Q: Which surface of the target does this nanobody cover? The target is an archaeal protein containing a thioredoxin-like fold.

Target sequence: MHNAKISSHRLPHVPHRLELFISNCPLCRKTRAMIELGKCAGCSFTIHDLSKNFYAVEELVKKYQIRSVPTLIIDGKIKIEGVPTFTFICDENLYRILEEKYAFNP

Starting nanobody: QVQLVESGGGLVRTGGSLRLSCAASGSNSRIYGAKWYRQAPGLQREWIATIDSEDYVRYASSVEGRFTGSRENEETVYLYLNNLEPEDTAVYYCEVIIRETYESYWGQGTQVTVSS

A model of the two together, with the target as the first chain:
Amino acid sequence: MHNAKISSHRLPHVPHRLELFISNCPLCRKTRAMIELGKCAGCSFTIHDLSKNFYAVEELVKKYQIRSVPTLIIDGKIKIEGVPTFTFICDENLYRILEEKYAFNP
Amino acid sequence: QVQLVESGGGLVRTGGSLRLSCAASGSNSRIYGAKWYRQAPGLQREWIATIDSEDYVRYASSVEGRFTGSRENEETVYLYLNNLEPEDTAVYYCEVIIRETYESYWGQGTQVTVSS
């Protein structure tokens, strides 16, 4: 599904918590760049780098059952494994679609 | 290797305009996307604009309507500063993400000073 028609951004939206699990890999860098450029100012974005500080993130890796990198967790309830195949543009329609396709139980 | 050159800053009166430029050069110099920040003395660095890989631009509420970002070409982005106020006085920085590597690079900053 394409979200190329997002032309008005003046509406308020619910803040979202974005957590990206990565290691030292090119696909992880691409995914981080996609999210960094597309996220809204009100959303938090946290990088969990398994290659630099695995013990600091180990609890979250178990909680979210992280099986591969990159993996994006949204609001603790949406899990997207691999490089996103969609345009990440912060929009409540996007989050609704992602919840329908990628919901998970931690 | 990538080098960034920021330019276009200077001294301007309240209500004036400036165009900031951020140009990449070197072996991998195509800009995937870019962000503009500013930092006033004694304050934290503030995000002000993002130009994404499809040239959509988003702005912080503090500058929306007055500032305009654009991509000139694959190596250069601009930030147009209009209706400047003394509160806009800051060092302005660009951060670019390079298309070939998805790594980010920062410019050294360009000073903007708005006098009353």

A: It covers a mainly helical stretch from R29 to A41, with exposed A33 and L37 among charged side chains. Binder Y32 and I97 rest on that pair, T50 on L37, Y102 on R29, K30 and A33, and framework W47 on A41. Binder K35 forms a salt bridge with E36, while R58 and T101 make hydrogen bonds involving backbone atoms. Numbering is sequential along each chain, not an antibody scheme. All structures and binding effects here come from evaluating computer models, not from measurement.

Q: What does the first trial, Y32G+G33K+T50I+D52Y, do?

A: Predicted binding is much weaker, and no reliable pose emerges. Glycine removes the CDR1 ring that covers target A33 and L37, while the other changes add bulk near L37. Lost packing and crowding are both plausible causes.

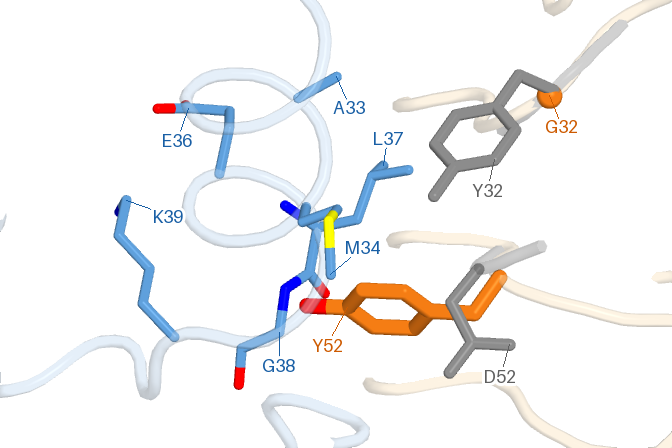
Y32G and D52Y on the earlier pose near target A33 and L37, with old side chains gray, new ones orange and target residues blue. The close-ups each come from a single predicted structure, whose polar contacts are dashed; the text follows the consensus of the predictions, so the two can differ.

Q: What about G33N+S53Y?

A: It is predicted to bind far worse, with no dependable placement. Binder G33 and S53 only graze target L37, and their surroundings may lack room for these larger side chains.

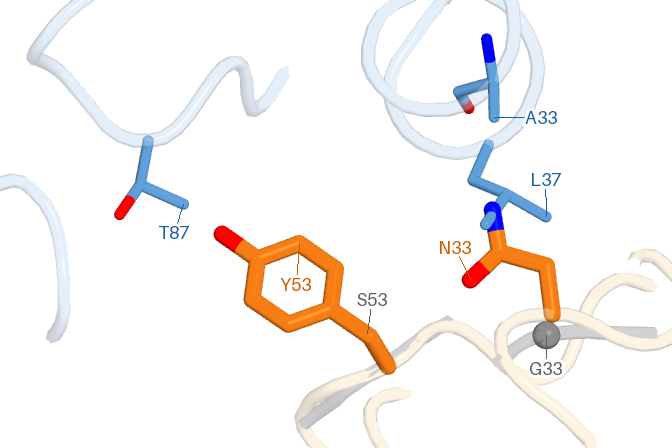
S53Y and G33N, laid onto the earlier pose, near target A33, L37 and T87.

Q: And I97M+E103R, in CDR3?

A: This pair is expected to reduce affinity, and the pose shifts. Methionine keeps the isoleucine's contacts with target A33 and L37 and also reaches E36. Arginine puts a positive charge near target R29, where glutamate made only slight contact, so repulsion may contribute.

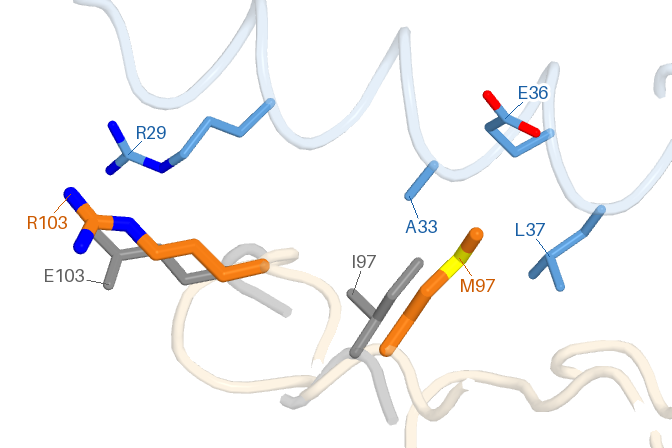
I97M and E103R with target R29, A33, E36 and L37.

Q: How does R58Q+I97R fare?

A: Predicted binding is far weaker, and the pose is uncertain. Binder R58 had hydrogen-bonded to the backbone of target L37 and lain against G38. I97R brings a charge to the nonpolar A33 and L37 patch, which is probably costly, though this trial cannot separate the changes.

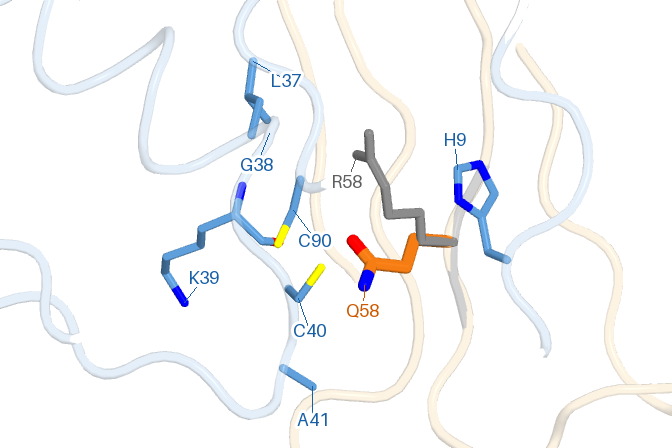
R58Q on the earlier pose, beside target L37 through A41 and C90.

Q: What happens with A34V+E54D?

A: Predicted binding is essentially unchanged, although the pose moves. Binder residue 34 just brushes target L37 either way, and the shorter aspartate gives up only a marginal contact with T87. The starting sequence remains the working design.

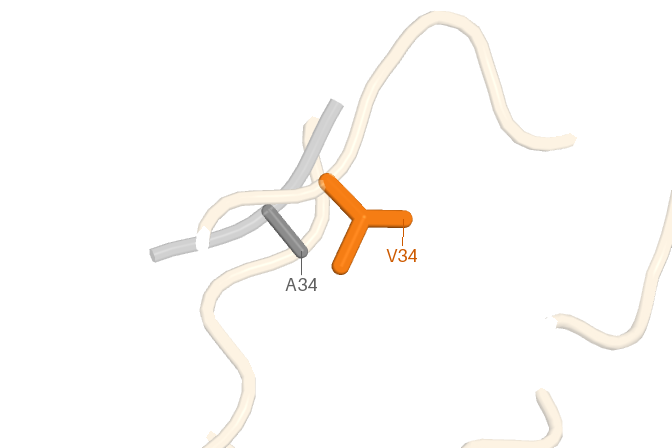
A34V, with no target residue close enough to draw.

Q: What comes of Y32F+Y56R?

A: The pair is predicted to bind better, and it becomes the working design. Phenylalanine keeps target A33 and L37 and adds M34, perhaps because a ring without a hydroxyl suits this nonpolar patch. Binder residue 56 trades faint contacts with A4 and I6 for faint ones with T87 and I89.

As the pose shifts, binder K35 gains packing and a backbone hydrogen bond with target E36, E54 hydrogen-bonds to T87, and R58 leaves G38. Either change could be responsible.

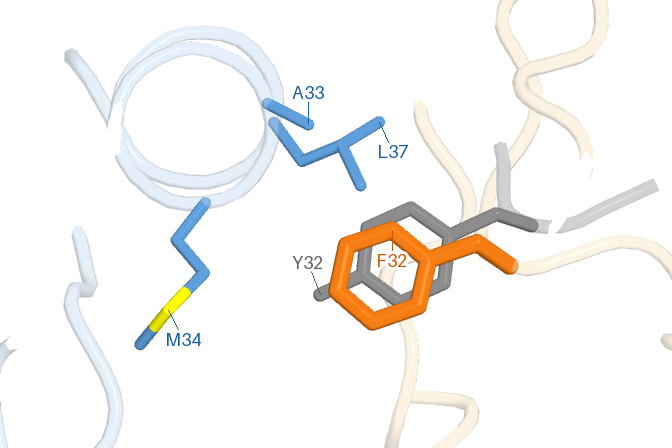
Y32F with target A33, M34 and L37.

Q: Does D52N+I97V make a difference?

A: Expected affinity stays about level, so neither change is kept. Binder N52 skims target T87 and I89 as well as L37, while the smaller V97 loses L37 and hardly reaches A33. K35 moves its packing from E36 to L37 and away from the like charge of K39, and W47 leaves A41. Gains and losses may cancel.

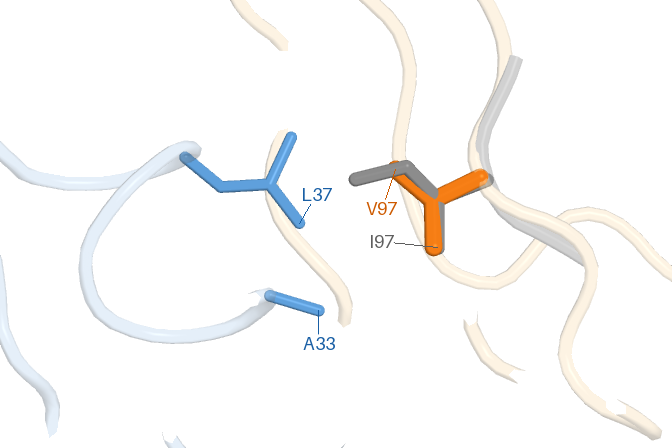
I97V beside target A33 and L37.

Q: What about K35Y+D52I+E54S+R58L?

A: These changes are expected to reduce affinity sharply, and no convincing pose is found. They remove the side chains linking binder K35 to target E36, E54 to T87, and R58 to the backbone of L37 and K39. Losing these polar links together may be too much, while the part played by D52I, beside L37, is unclear.

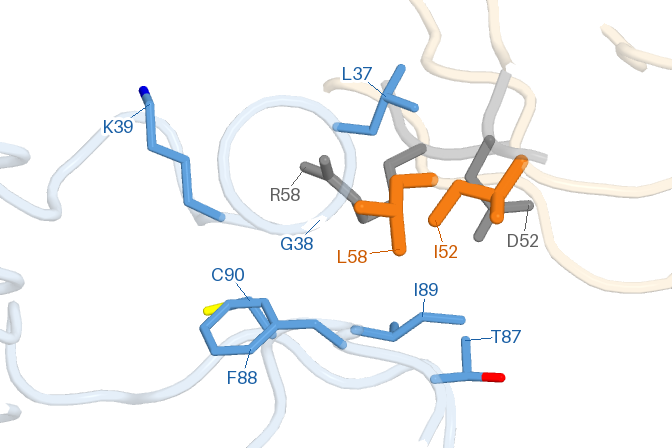
R58L and D52I on the earlier pose, near target L37 to K39 and T87 to C90.

Q: And K35I+T101P?

A: Predicted binding is weaker, with a shifted pose. Isoleucine lies against target L37 but cannot supply the lysine's salt bridge or hydrogen bond to E36. Binder P101 makes a backbone hydrogen bond to R29, which threonine was scarcely touching, but that apparently does not compensate.

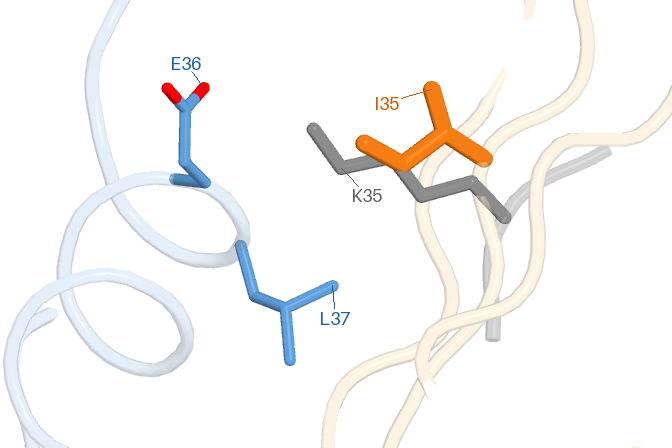
K35I with target E36 and L37.

Q: How does G33N+S53N+I97W+Y102W do?

A: It is predicted to bind much worse and has no trustworthy pose. All the side chains grow: binder residues 33 and 53 near target L37, 97 over A33 and L37, and 102 along R29, K30 and A33. Crowding is a reasonable guess. G33N appears in an earlier large loss too, but never alone.

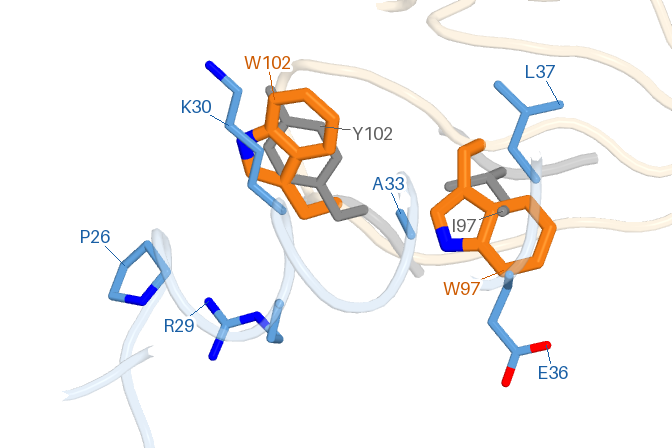
Y102W and I97W on the earlier pose, facing the target helix from P26 to L37.

Q: What is the result of S53P+R58Q?

A: This pair is expected to enhance affinity and is carried into the working design. Proline sits against target L37, which serine only grazed, and may also stiffen CDR2. Glutamine retains the hydrogen bond to the K39 backbone but drops the arginine's contacts with L37 and C90. Binder K35 loses its backbone hydrogen bond to E36.

Since R58Q is tolerated here, I97R looks the likelier cause of their earlier joint loss, although the background differs.

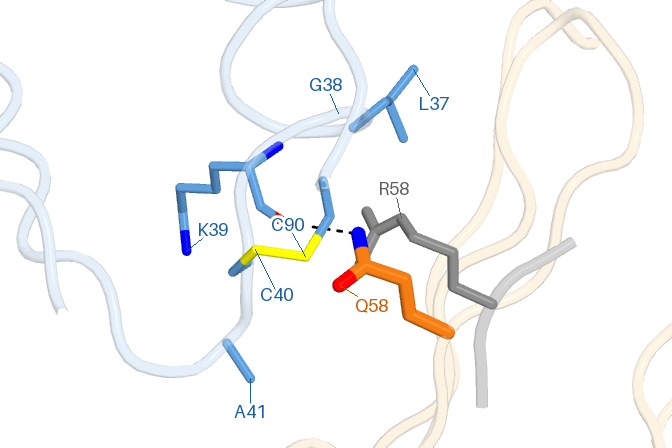
R58Q beside target L37 through A41 and C90.

Q: What does Q58L+T101D+Y102W+E103K give?

A: Predicted binding becomes much weaker. Leucine exchanges the hydrogen bond to target K39 for packing on I89 and C90. Binder W102 covers the same residues as tyrosine, D101 loses a faint contact with R29, and residue 103 stays clear of the target. K35 regains its backbone hydrogen bond but loses its packing and salt bridge with E36, and W47 leaves A41. These contacts do not single out a cause.

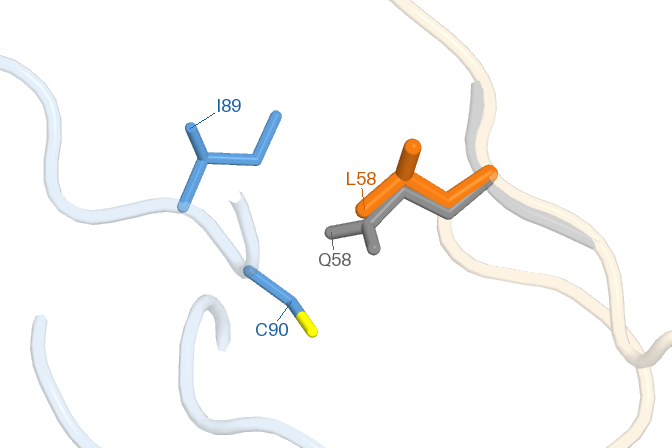
Q58L with target I89 and C90, the old binder laid onto the new pose.

Q: What about E54D+I97V?

A: The pair is predicted to bind far worse. Aspartate loses the glutamate's hydrogen bond to target T87, and valine keeps L37 but not A33. In the shifted pose, binder D52 meets T87 and Q58 meets I89, while K35 loses its packing and salt bridge with E36 and W47 leaves A41.

Each change appeared earlier in a neutral trial, but E54 had no hydrogen bond to lose when it was first shortened. Its reach may matter more now.

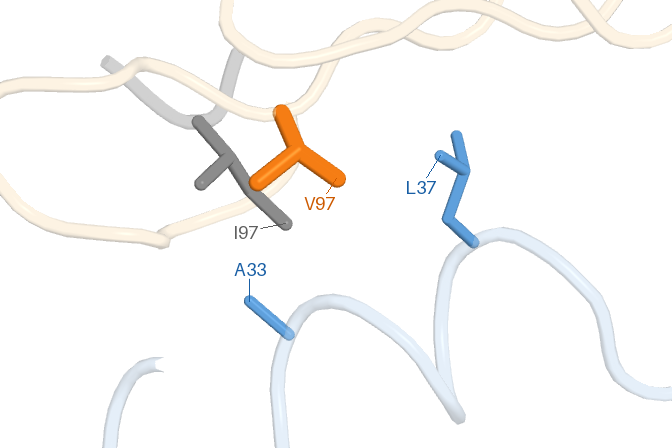
I97V with target A33 and L37.

Q: And I51F+Y102F?

A: They are expected to reduce affinity. Binder residue 51 remains at the fringe of target L37, and F102 covers R29, K30 and A33 as tyrosine did, so the local contacts explain little. The pose shifts, moving R56 from I89 to T87 and breaking the hydrogen bond from Q58 to K39, which may account for the loss.

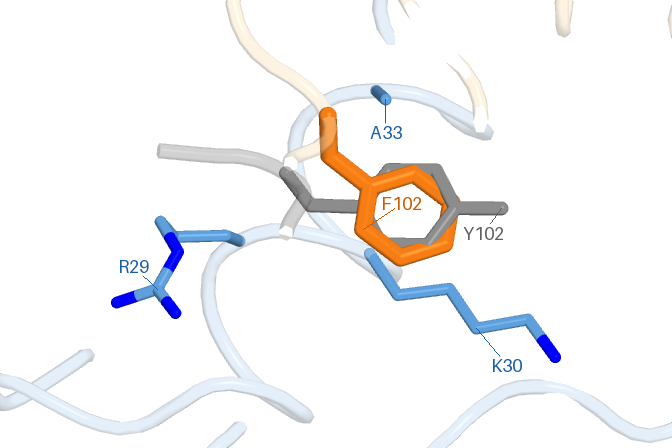
Y102F against target R29, K30 and A33.

Q: How does D52L+I97V+E100S+E103D turn out?

A: Predicted binding is stronger, and all these changes enter the working design. Binder D52 had come to lie against target L37, and leucine spans both L37 and I89, a sensible nonpolar match. V97 holds L37 but not A33, and residues 100 and 103 make no lasting contact before or after.

Binder F32 gains K30, E54 packs against T87, and K35 recovers its backbone hydrogen bond to E36. The packing and salt bridge between K35 and E36 go, as does the contact of W47 with A41, so those seem dispensable. D52L is an appealing explanation, but it is not isolated.

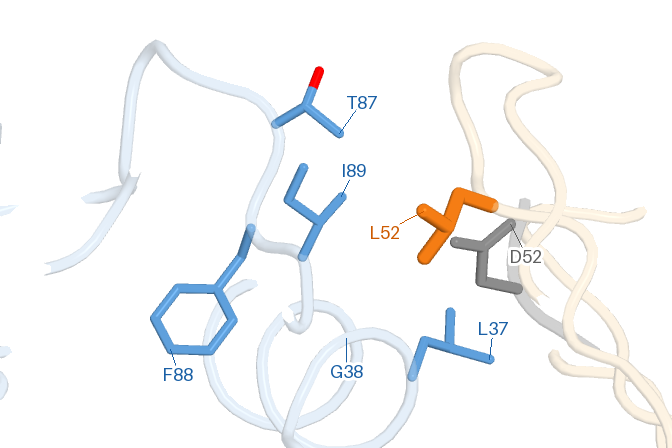
D52L among target L37, G38, T87, F88 and I89.

Q: What follows from F32Q+K35W?

A: A large drop in affinity is expected, with no credible pose. Polar glutamine replaces the ring spanning target K30, A33, M34 and L37. Bulky tryptophan replaces the lysine that reaches the E36 backbone and rests on L37. Either could unsettle the interface.

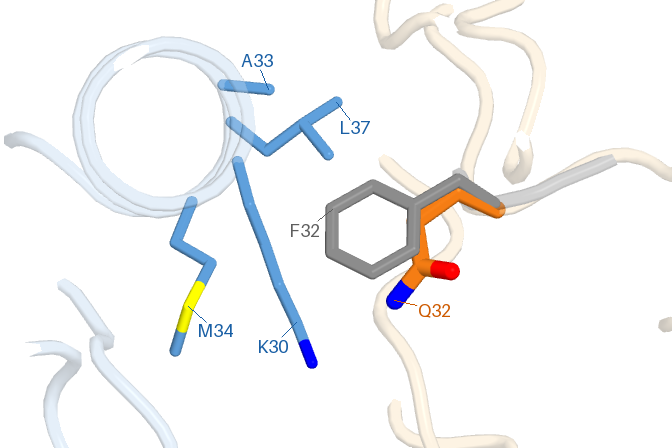
F32Q on the earlier pose, near target K30, A33, M34 and L37.

Q: And F32L+T101N?

A: This variant is predicted to bind much worse. Leucine keeps only target L37, giving up K30, A33 and M34, and binder E54 comes off T87. N101 gains a backbone hydrogen bond to R29, which threonine merely brushed. The shrunken contact suggests that position 32 needs a broad ring as well as nonpolar character.

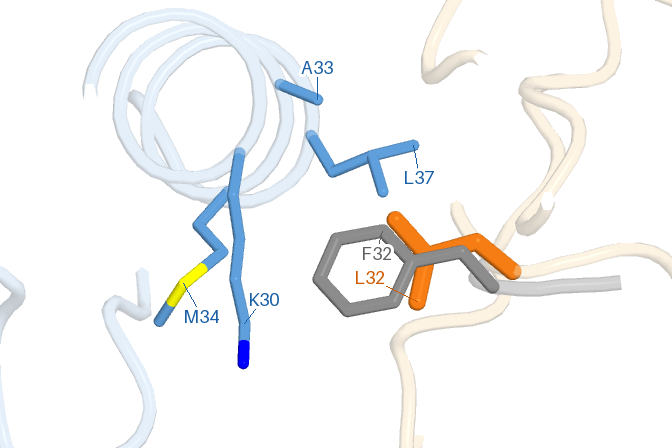
F32L with target K30, A33, M34 and L37.

Q: Which design is best overall?

A: It is the one carrying Y32F+D52L+S53P+Y56R+R58Q+I97V+E100S+E103D. It is predicted to bind far better than the start, and its interface is modelled with confidence.

Final sequence: QVQLVESGGGLVRTGGSLRLSCAASGSNSRIFGAKWYRQAPGLQREWIATILPEDRVQYASSVEGRFTGSRENEETVYLYLNNLEPEDTAVYYCEVVIRSTYDSYWGQGTQVTVSS

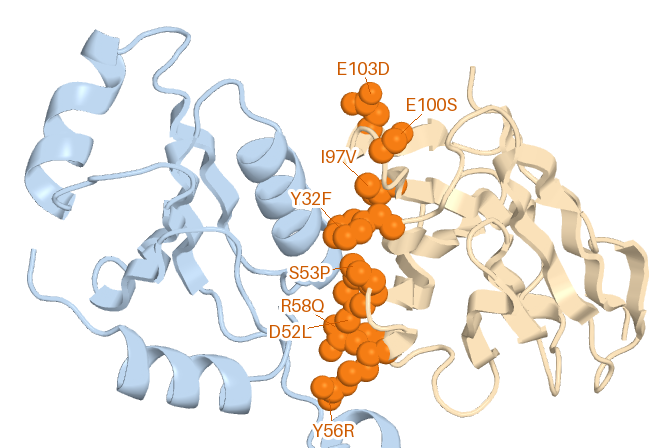
The final complex, target pale blue and binder pale orange, with side chains that differ from the start as orange spheres.

Q: What does this target want from a binder?

A: The predictions favor nonpolar cover centered on target L37. Binder F32 spreads across K30, A33, M34 and L37, while T50, L52, P53 and a modest aliphatic residue at 97 surround L37, with L52 extending to I89. Y102 lays another ring along R29, K30 and A33.

Around that core, they favor long polar side chains: K35 reaching the E36 backbone, E54 against T87, and Q58, which in the final model packs on I89 and C90 and hydrogen-bonds to the C90 backbone.

They disfavor designs that lose the ring at 32, enlarge G33, replace K35, put arginine or tryptophan at 97, or add positive charge at 103 near target R29. Because every trial combines changes, these preferences are inferences about each position.